# Minibinder variants against a cell wall hydrolase

The target is a cell wall hydrolase.

Target sequence: MSKLLPVLLLSLVLLSSCSAKPETESIEPTELPVFEVTTPEPTPTVPLWSEEEVDVLAKMVWGEARGVPSDTEKAACVWCALNRVDHGYGSITTVVTAPYQFIGYDADNPIDDEIKALCEDVLTRWYAEKDGETNTGRVLPSDYLWFSGDGKHNYFRNAYKGGETWDWSLPSPYET

Starting binder sequence: QLFLFFSGISKAQLREKSTAELEKARRKARAFLEEMANKPPLSPRDPPAEHLIEEMQIDFAKSRLAMVEDVLAER

Modelled complex:
């Protein structure tokens, strides 16, 4: 019932819209191209992380979670390491390379481009939190410092002994 | 061993590693545990975080060594 005359509307409306004037030069240089050209120059910034730091995280994720299909779970591995940094366990490199903390880490592990991009995404969000942002897409709460896995999933906990297993109740920016 | 949820690799993931990788992991774990057995103990004045990290490292090394040895024995 409501679909009978959509075509008629199309042809008539276009003709009457010229009421703006015949000089509709949508020619515009032009505003669209100028808009693209006017992209602001990036503000100079101090680098947020070193290449070593992101490479160490990428090698850790490859070793701990390369067989895990979920990007949310891979990101949680990175958040776990960063949570240890926030709790005073050391720098990113110290935390990840500490003997027997991230067993999957090896300096000879490959750097997978998709995993590295994920690590950079999480680092960006983590630094946004340090700047005071509160809705950063964090997928693992700050008191979750431990995990283990079975090759398909990782299980995160908020205590070394005992505690709770994370239930994935935070929205994930990686789920589509 | 009910409460051993810790960062690390599962036994299933260890089965995916080569025998050479597992033998390297076994050598590293044994060497680390020997080193820790021979080092002087931490002082009561050392920070609590250092005591916890050392406890975790030893527990995890023992757990990983046992898992690596089990997987190697399956081969």
């Amino acid at each position: 019932m409501s679909k009978l005359l959509p075509v008629l509307l199309l042809s008539l409306v276009l003709l009457s819209s010229c009421s703006a004037k015949p000089e509709t030069e949508s020619i515009e240089p032009t505003e669209l191209p100028v808009f693209e050209v006017t992209t602001p120059e990036p503000t100079p910034t101090v680098p947020l992380w070193s290449e070593e730091e992101v490479d160490v995280l990428a090698k850790m994720v490859w070793g701990e979670a390369r067989g895990v299909p979920s990007d949310t779970e891979k990101a949680a591995c990175v958040w776990c390491a960063l949570n240890r940094v926030d709790h005073g366990y050391g720098s990113i490199t110290t935390v990840v390379t500490a003997p027997y903390q991230f067993i999957g880490y090896d300096a000879d592990n490959p750097i997978d481009d998709e995993i590295k991009a994920l690590c950079e995404d999480v680092l960006t969000r983590w630094y946004a939190e340090k700047d005071g942002e509160t809705n950063t897409g964090r997928v693992l709460p700050s008191d979750y410092l431990w995990f283990s896995g079975d090759g398909k999933h990782n299980y995160f906990r908020n205590a070394y002994k005992g505690g709770e297993t994370w239930d994935w109740s935070l929205p994930s920016p990686y789920e589509t | 061993q009910l409460f051993l949820f810790f960062s690390g690799i599962s036994k299933a993931q260890l089965r995916e590693k080569s025998t050479a990788e597992l033998e390297k992991a076994r050598r590293k774990a044994r060497a680390f545990l020997e080193e820790m057995a021979n080092k002087p103990p931490l002082s009561p004045r050392d920070p609590p975080a250092e005591h916890l990290i050392e406890e975790m490292q030893i527990d995890f090394a023992k757990s990983r060594l046992a898992m690596v040895e089990d997987v190697l024995a399956e081969r």

All structures and binding outcomes described here come from computation, and none has been measured in an experiment.

## The helices and the target's tyrosines

The first candidate carries K28L, in helix 2 of the binder, and is predicted to bind about as tightly as the starting design. The lysine only grazes target Y100, while the leucine variant forms a hydrogen bond to it through the backbone. Such a bond needs no particular side chain, so leucine seems to add little of its own. The starting design remains the parent, the best design so far and the basis for the next substitution.

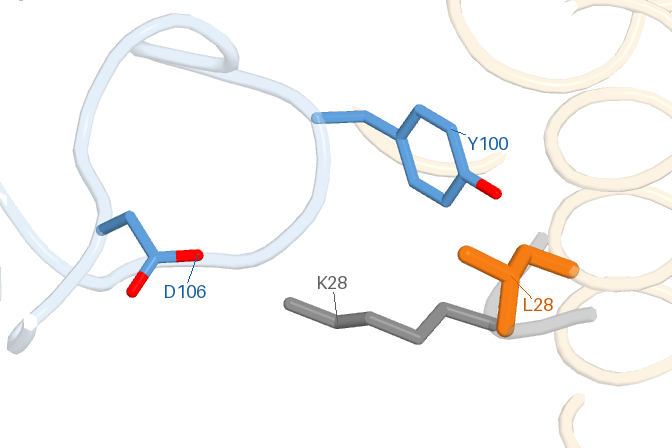
K28L is shown near target Y100 and D106, with the old side chain in gray, the new one in orange and the target's residues in blue. Only one of the repeated predictions is pictured each time, with dashes for its possible hydrogen bonds; some don't hold up in repeat predictions, and the text doesn't count them.

F60L, in helix 3, leaves predicted affinity essentially unchanged. The phenylalanine rests against target Y100, Q101 and Y160, of which the smaller leucine reaches only Y100. Meanwhile, binder F6 gains contact with target W146 and F147. Either these changes offset each other or the ring at position 60 contributes less than its contacts suggest. The parent keeps F60.

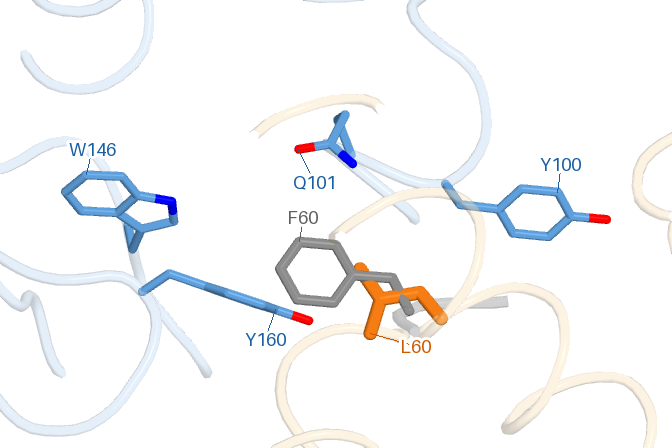
F60L is shown with target Y100, Q101, W146 and Y160.

With A49V, also in helix 3, the binder is predicted to bind more tightly. Alanine makes no consistent contact with the target, whereas the branched valine reaches the ring of target Y89. Binder Q57 also settles against target Q101. The likely benefit is that a modestly larger nonpolar side chain covers aromatic surface that alanine cannot reach. This candidate becomes the parent.

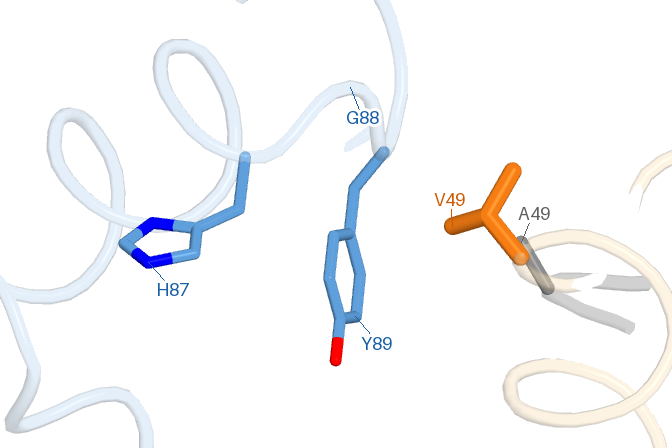
A49V is shown beside target H87, G88 and Y89.

## The N-terminal loop and nearby helix positions

F6N, in the binder's N-terminal loop, performs on a par with the parent in silico. The phenylalanine lies against target R84, Q101, L145 and W146, while the asparagine merely brushes target F147 and S148. The contacts do not explain why giving up so much packing costs so little. The substitution is not adopted in this candidate.

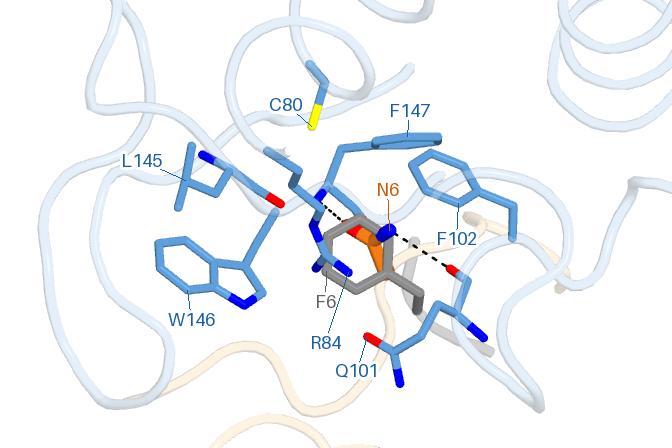
F6N is shown among target C80, R84, Q101, F102, L145, W146 and F147.

The next candidate, F6N+M56E, pairs that loop substitution with one in helix 3 and is expected to enhance affinity. In place of the phenylalanine's packing, N6 now hydrogen bonds to target R84 and the backbone of target Q101, rests against Q101, and pairs its own backbone with that of target F147. At position 56, methionine lies against target Y89, Q101, W146 and Y160. Glutamate keeps the aromatic contacts, adding hydrogen bonds to Y89 and W146 and a salt bridge with target R84.

Elsewhere, binder I9 and S10 meet target G104 and D150, respectively, and binder Q57 exchanges packing against target P99 for a hydrogen bond to its backbone. A carboxylate plausibly suits this site because tyrosine, tryptophan and arginine all offer hydrogen bond donors. F6N alone is neutral, but M56E is not tested alone, so the gain may come from the glutamate or from the pair. Both are carried forward.

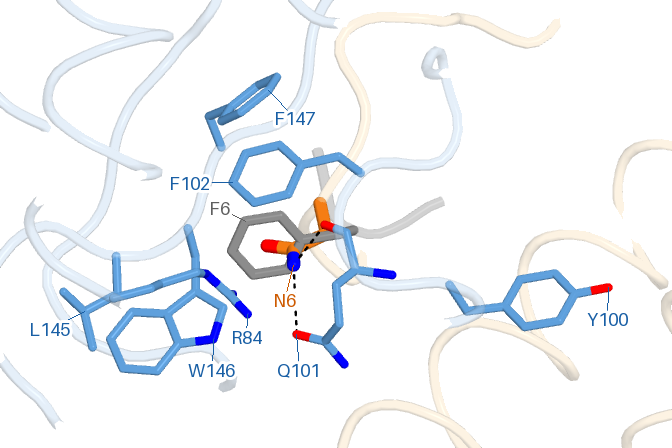
The F6N substitution of F6N+M56E is shown with target R84, Y100, Q101, F102, L145, W146 and F147.

S10N+Q13Y, in the loop and helix 1, underperforms the parent in silico. N10 preserves the serine's contact with target D150 and adds a hydrogen bond to its backbone. However, Q13 rests on target G151, whereas Y13 only skims target R66. Binder I9 gains contact with target I103, and binder N6 loses its packing against target Q101. The losses apparently outweigh the gains, although neither substitution can be blamed separately. Both are dropped.

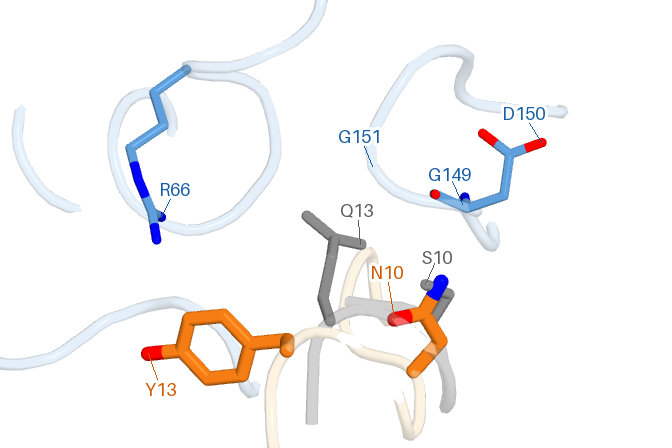
S10N+Q13Y is shown with target R66, G149, D150 and G151.

N6D is predicted to bind far more weakly. The asparagine's hydrogen bonds to target R84, Q101 and F147 disappear, leaving the aspartate in marginal contact with target F147, S148 and G149. Neighboring binder S7 also loses its bonds to target E64 and F147 and its contact with target I103. An acid might seem a good partner for R84, but aspartate lacks the amide group that can donate a hydrogen bond, and its charge may be unwelcome near E64. The parent retains N6.

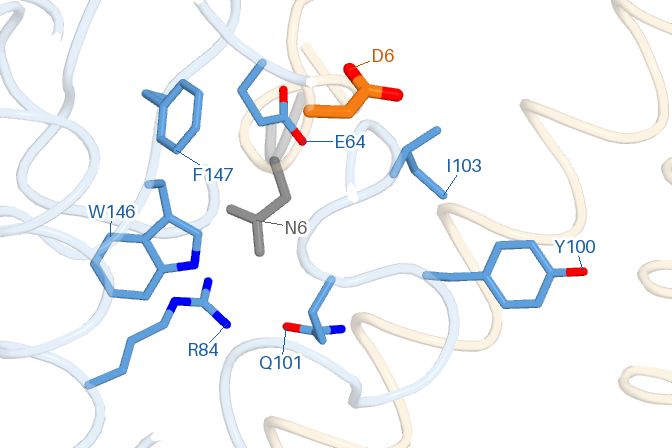
N6D is shown with target E64, R84, Y100, Q101, I103, W146 and F147.

Further along the loop, G8I is expected to reduce affinity sharply. The glycine backbone hydrogen bonds to target E64, while the isoleucine lies against target S148 instead. The effect spreads along the binder: S7 loses its backbone pairing with target G149, and I9 and S10 lose contact with target G104 and D150. The loop probably needs glycine's small size or backbone freedom to sit in place, and G8 stays.

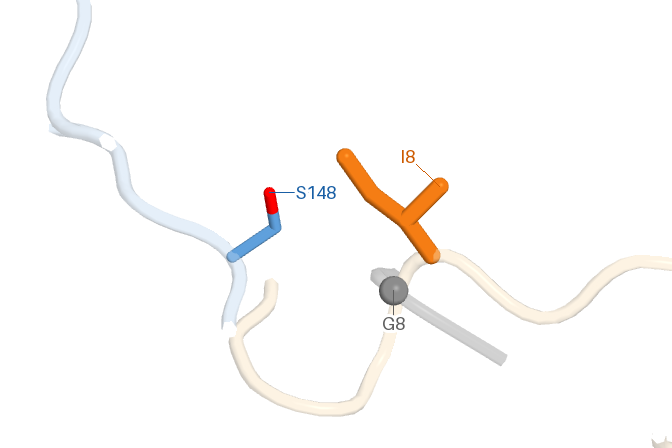
G8I is shown near target S148, with the old binder laid onto the new pose.

## The helical face and the aromatic surface

R64Y, in helix 3, outperforms the parent in silico. Both arginine and tyrosine lie against target Y100 and I103, so the partners alone do not explain the difference. A rigid aromatic ring may fit this largely nonpolar patch better than a flexible, charged chain. Binder I9 and A29 also gain packing against target I103 and Y100, respectively, while binder N6 shifts its packing from target Q101 to W146. Y64 joins the parent.

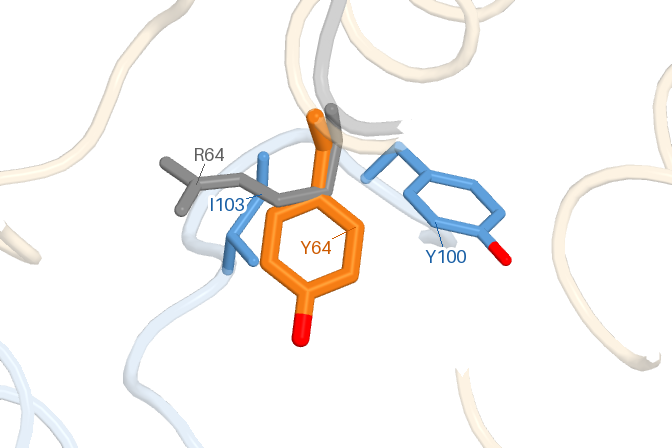
R64Y is shown against target Y100 and I103.

The F60G candidate is predicted to bind more tightly. The phenylalanine contacts target Y100, Q101, W146 and Y160, whereas glycine scarcely reaches target Y100 and I103. Around it, new backbone hydrogen bonds link binder K28 to target Y100 and binder E56 to target Q101, while binder N6 loses its bond to Q101. Binder Q57 leaves Q101 and trades its hydrogen bond to target P99 for packing.

Removing the side chain may let the helices settle more favorably against the target. Leucine, neutral in an earlier parent, perhaps remains too bulky to allow this. G60 is carried forward.

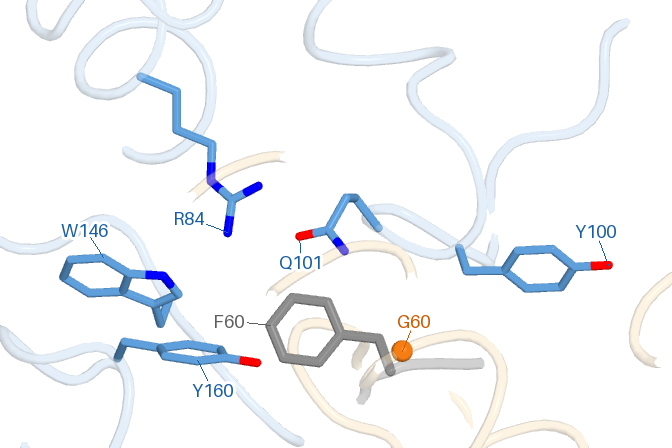
F60G is shown with target R84, Y100, Q101, W146 and Y160.

E56W+A61I, both in helix 3, underperforms by a wide margin in silico. Tryptophan still touches target W146 and Y160, but lacks the glutamate's packing against target Y89 and its hydrogen bonds to Y89, W146 and Q101. I61 contacts target Y100, as alanine does. Binder S7, E55 and Q57 also lose interactions with target E64, Y160 and P99, respectively. Lost polar contacts and added bulk are both plausible causes, and this pair cannot separate them. Neither substitution is kept.

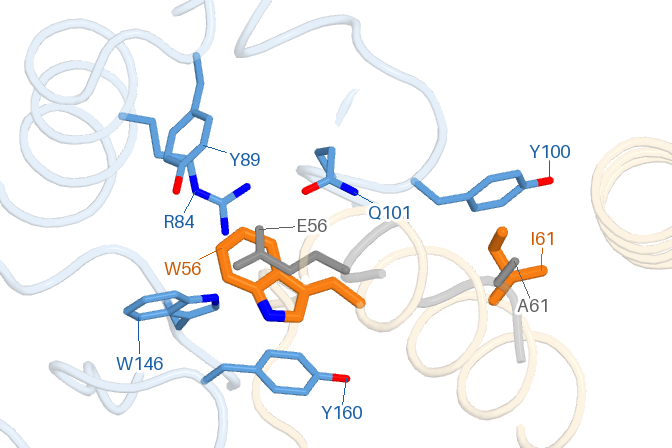
E56W+A61I is shown with target R84, Y89, Y100, Q101, W146 and Y160.

The single substitution E56Y is expected to reduce affinity. Tyrosine preserves the packing against target Y89, W146 and Y160 and the backbone bond to target Q101, but not the hydrogen bonds to Y89 and W146. Binder L52 and E55 also lose contact with Y160, and binder K28 loses its bond to target Y100. This suggests that the site favors a carboxylate acceptor over additional aromatic bulk. E56 remains.

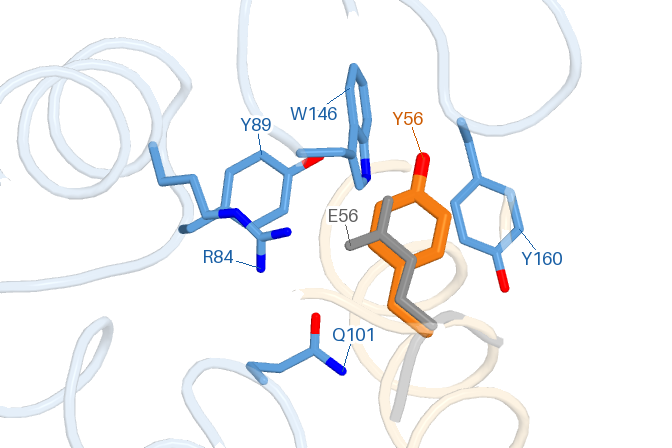
E56Y is shown with target R84, Y89, Q101, W146 and Y160.

F32H+E55D, in helices 2 and 3, makes no clear difference to predicted binding. Histidine covers target P99 and Y100 as phenylalanine does. The shorter aspartate nearly loses the glutamate's contact with target Y160, and binder F5 gains contact with target Q101. Both positions appear tolerant of these changes, although opposing effects could cancel. The parent is unchanged.

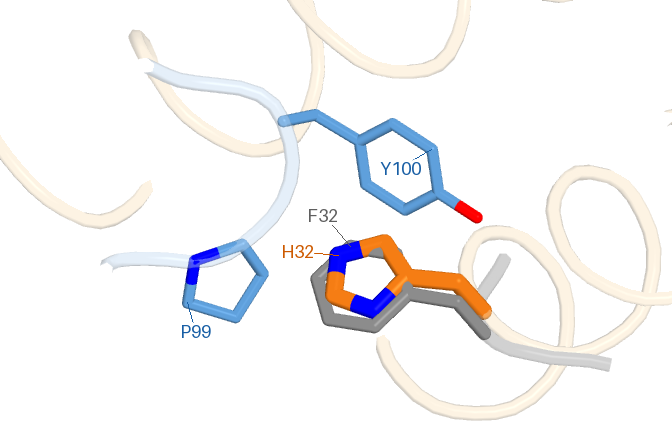
The F32H substitution of F32H+E55D is shown beside target P99 and Y100.

## The loop against the target's strand

With S7K, the binder is predicted to bind much more weakly. Serine hydrogen bonds to target E64, touches target I103 and pairs its backbone with target F147 and G149. Lysine keeps the backbone pairing and lies along target Q101, F102 and I103, but loses the bond to E64 and forms no salt bridge in its place. Binder I9 also loses contact with target G104. The lysine is probably too long to place its amine where the serine hydroxyl sits, and it is not kept.

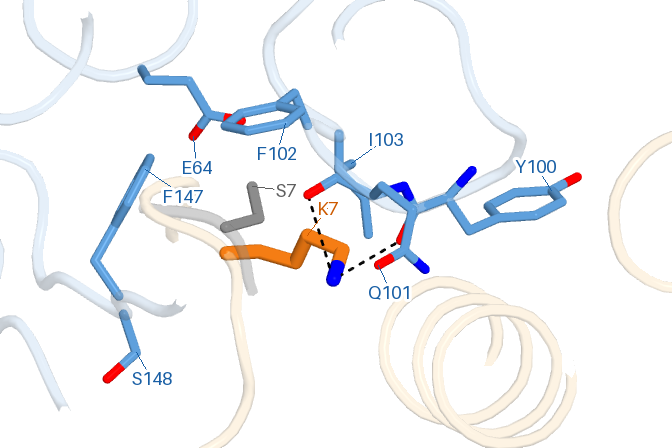
S7K is shown with target E64, Y100, Q101, F102, I103, F147 and S148.

S7V underperforms the parent in silico. Valine retains contact with target I103 but loses both the bond to target E64 and the backbone pairing with target F147 and G149. New contacts from binder N6 to target F102 and L145 apparently do not compensate. Like lysine, valine is larger than serine and has no hydroxyl, which points to a need for a small hydrogen bond donor. S7 stays.

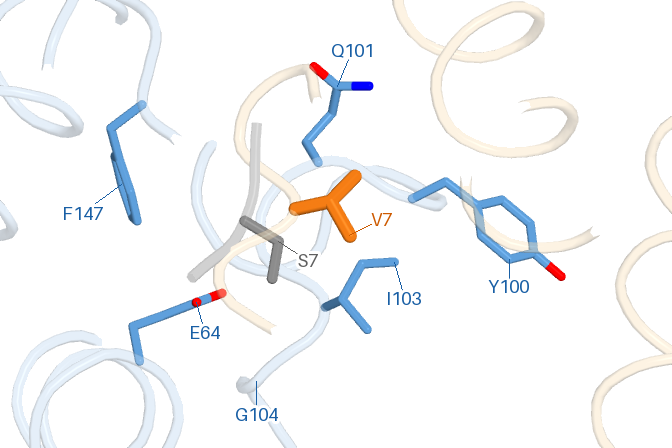
S7V is shown with target E64, Y100, Q101, I103, G104 and F147.

## The whole interface

The best design in the series carries F6N+A49V+M56E+F60G+R64Y. It is predicted to bind far more tightly than the starting design, and its interface is modelled with confidence.

Final binder sequence: QLFLFNSGISKAQLREKSTAELEKARRKARAFLEEMANKPPLSPRDPPVEHLIEEEQIDGAKSYLAMVEDVLAER

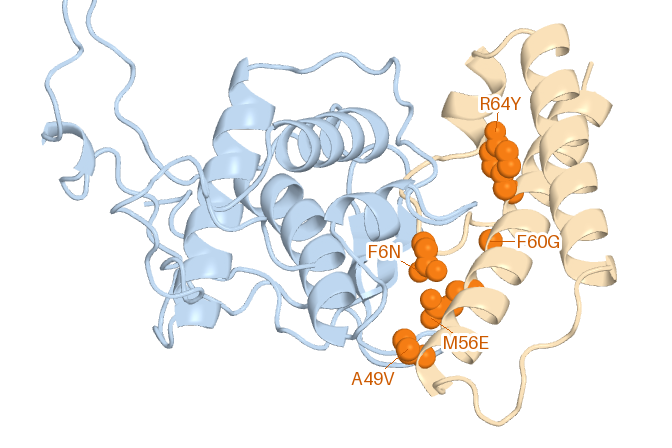
The final complex is shown with the target in pale blue, the binder in pale orange and the side chains that differ from the start as orange spheres.

The predictions favor a binder whose loop fits closely against the target's strand at F147 and G149. Binder N6 offers a neutral amide to target R84, while the S7 hydroxyl and the G8 backbone engage target E64. Aspartate at position 6, lysine or valine at 7, and isoleucine at 8 are all expected to reduce affinity.

On helix 3, the predictions favor glutamate at position 56, where it hydrogen bonds to target Y89 and W146, over a large aromatic residue. They also favor a compact nonpolar valine at 49 against target Y89, a tyrosine at 64 against target Y100 and I103, and glycine over phenylalanine at 60. Binder F32 and A61 add further cover for Y100, and binder D59 meets target Y160 and K161. In these models, the target is best served by well-matched polar groups at positions 6, 7 and 56, nonpolar packing around them, and little bulk at positions 7, 8 and 60.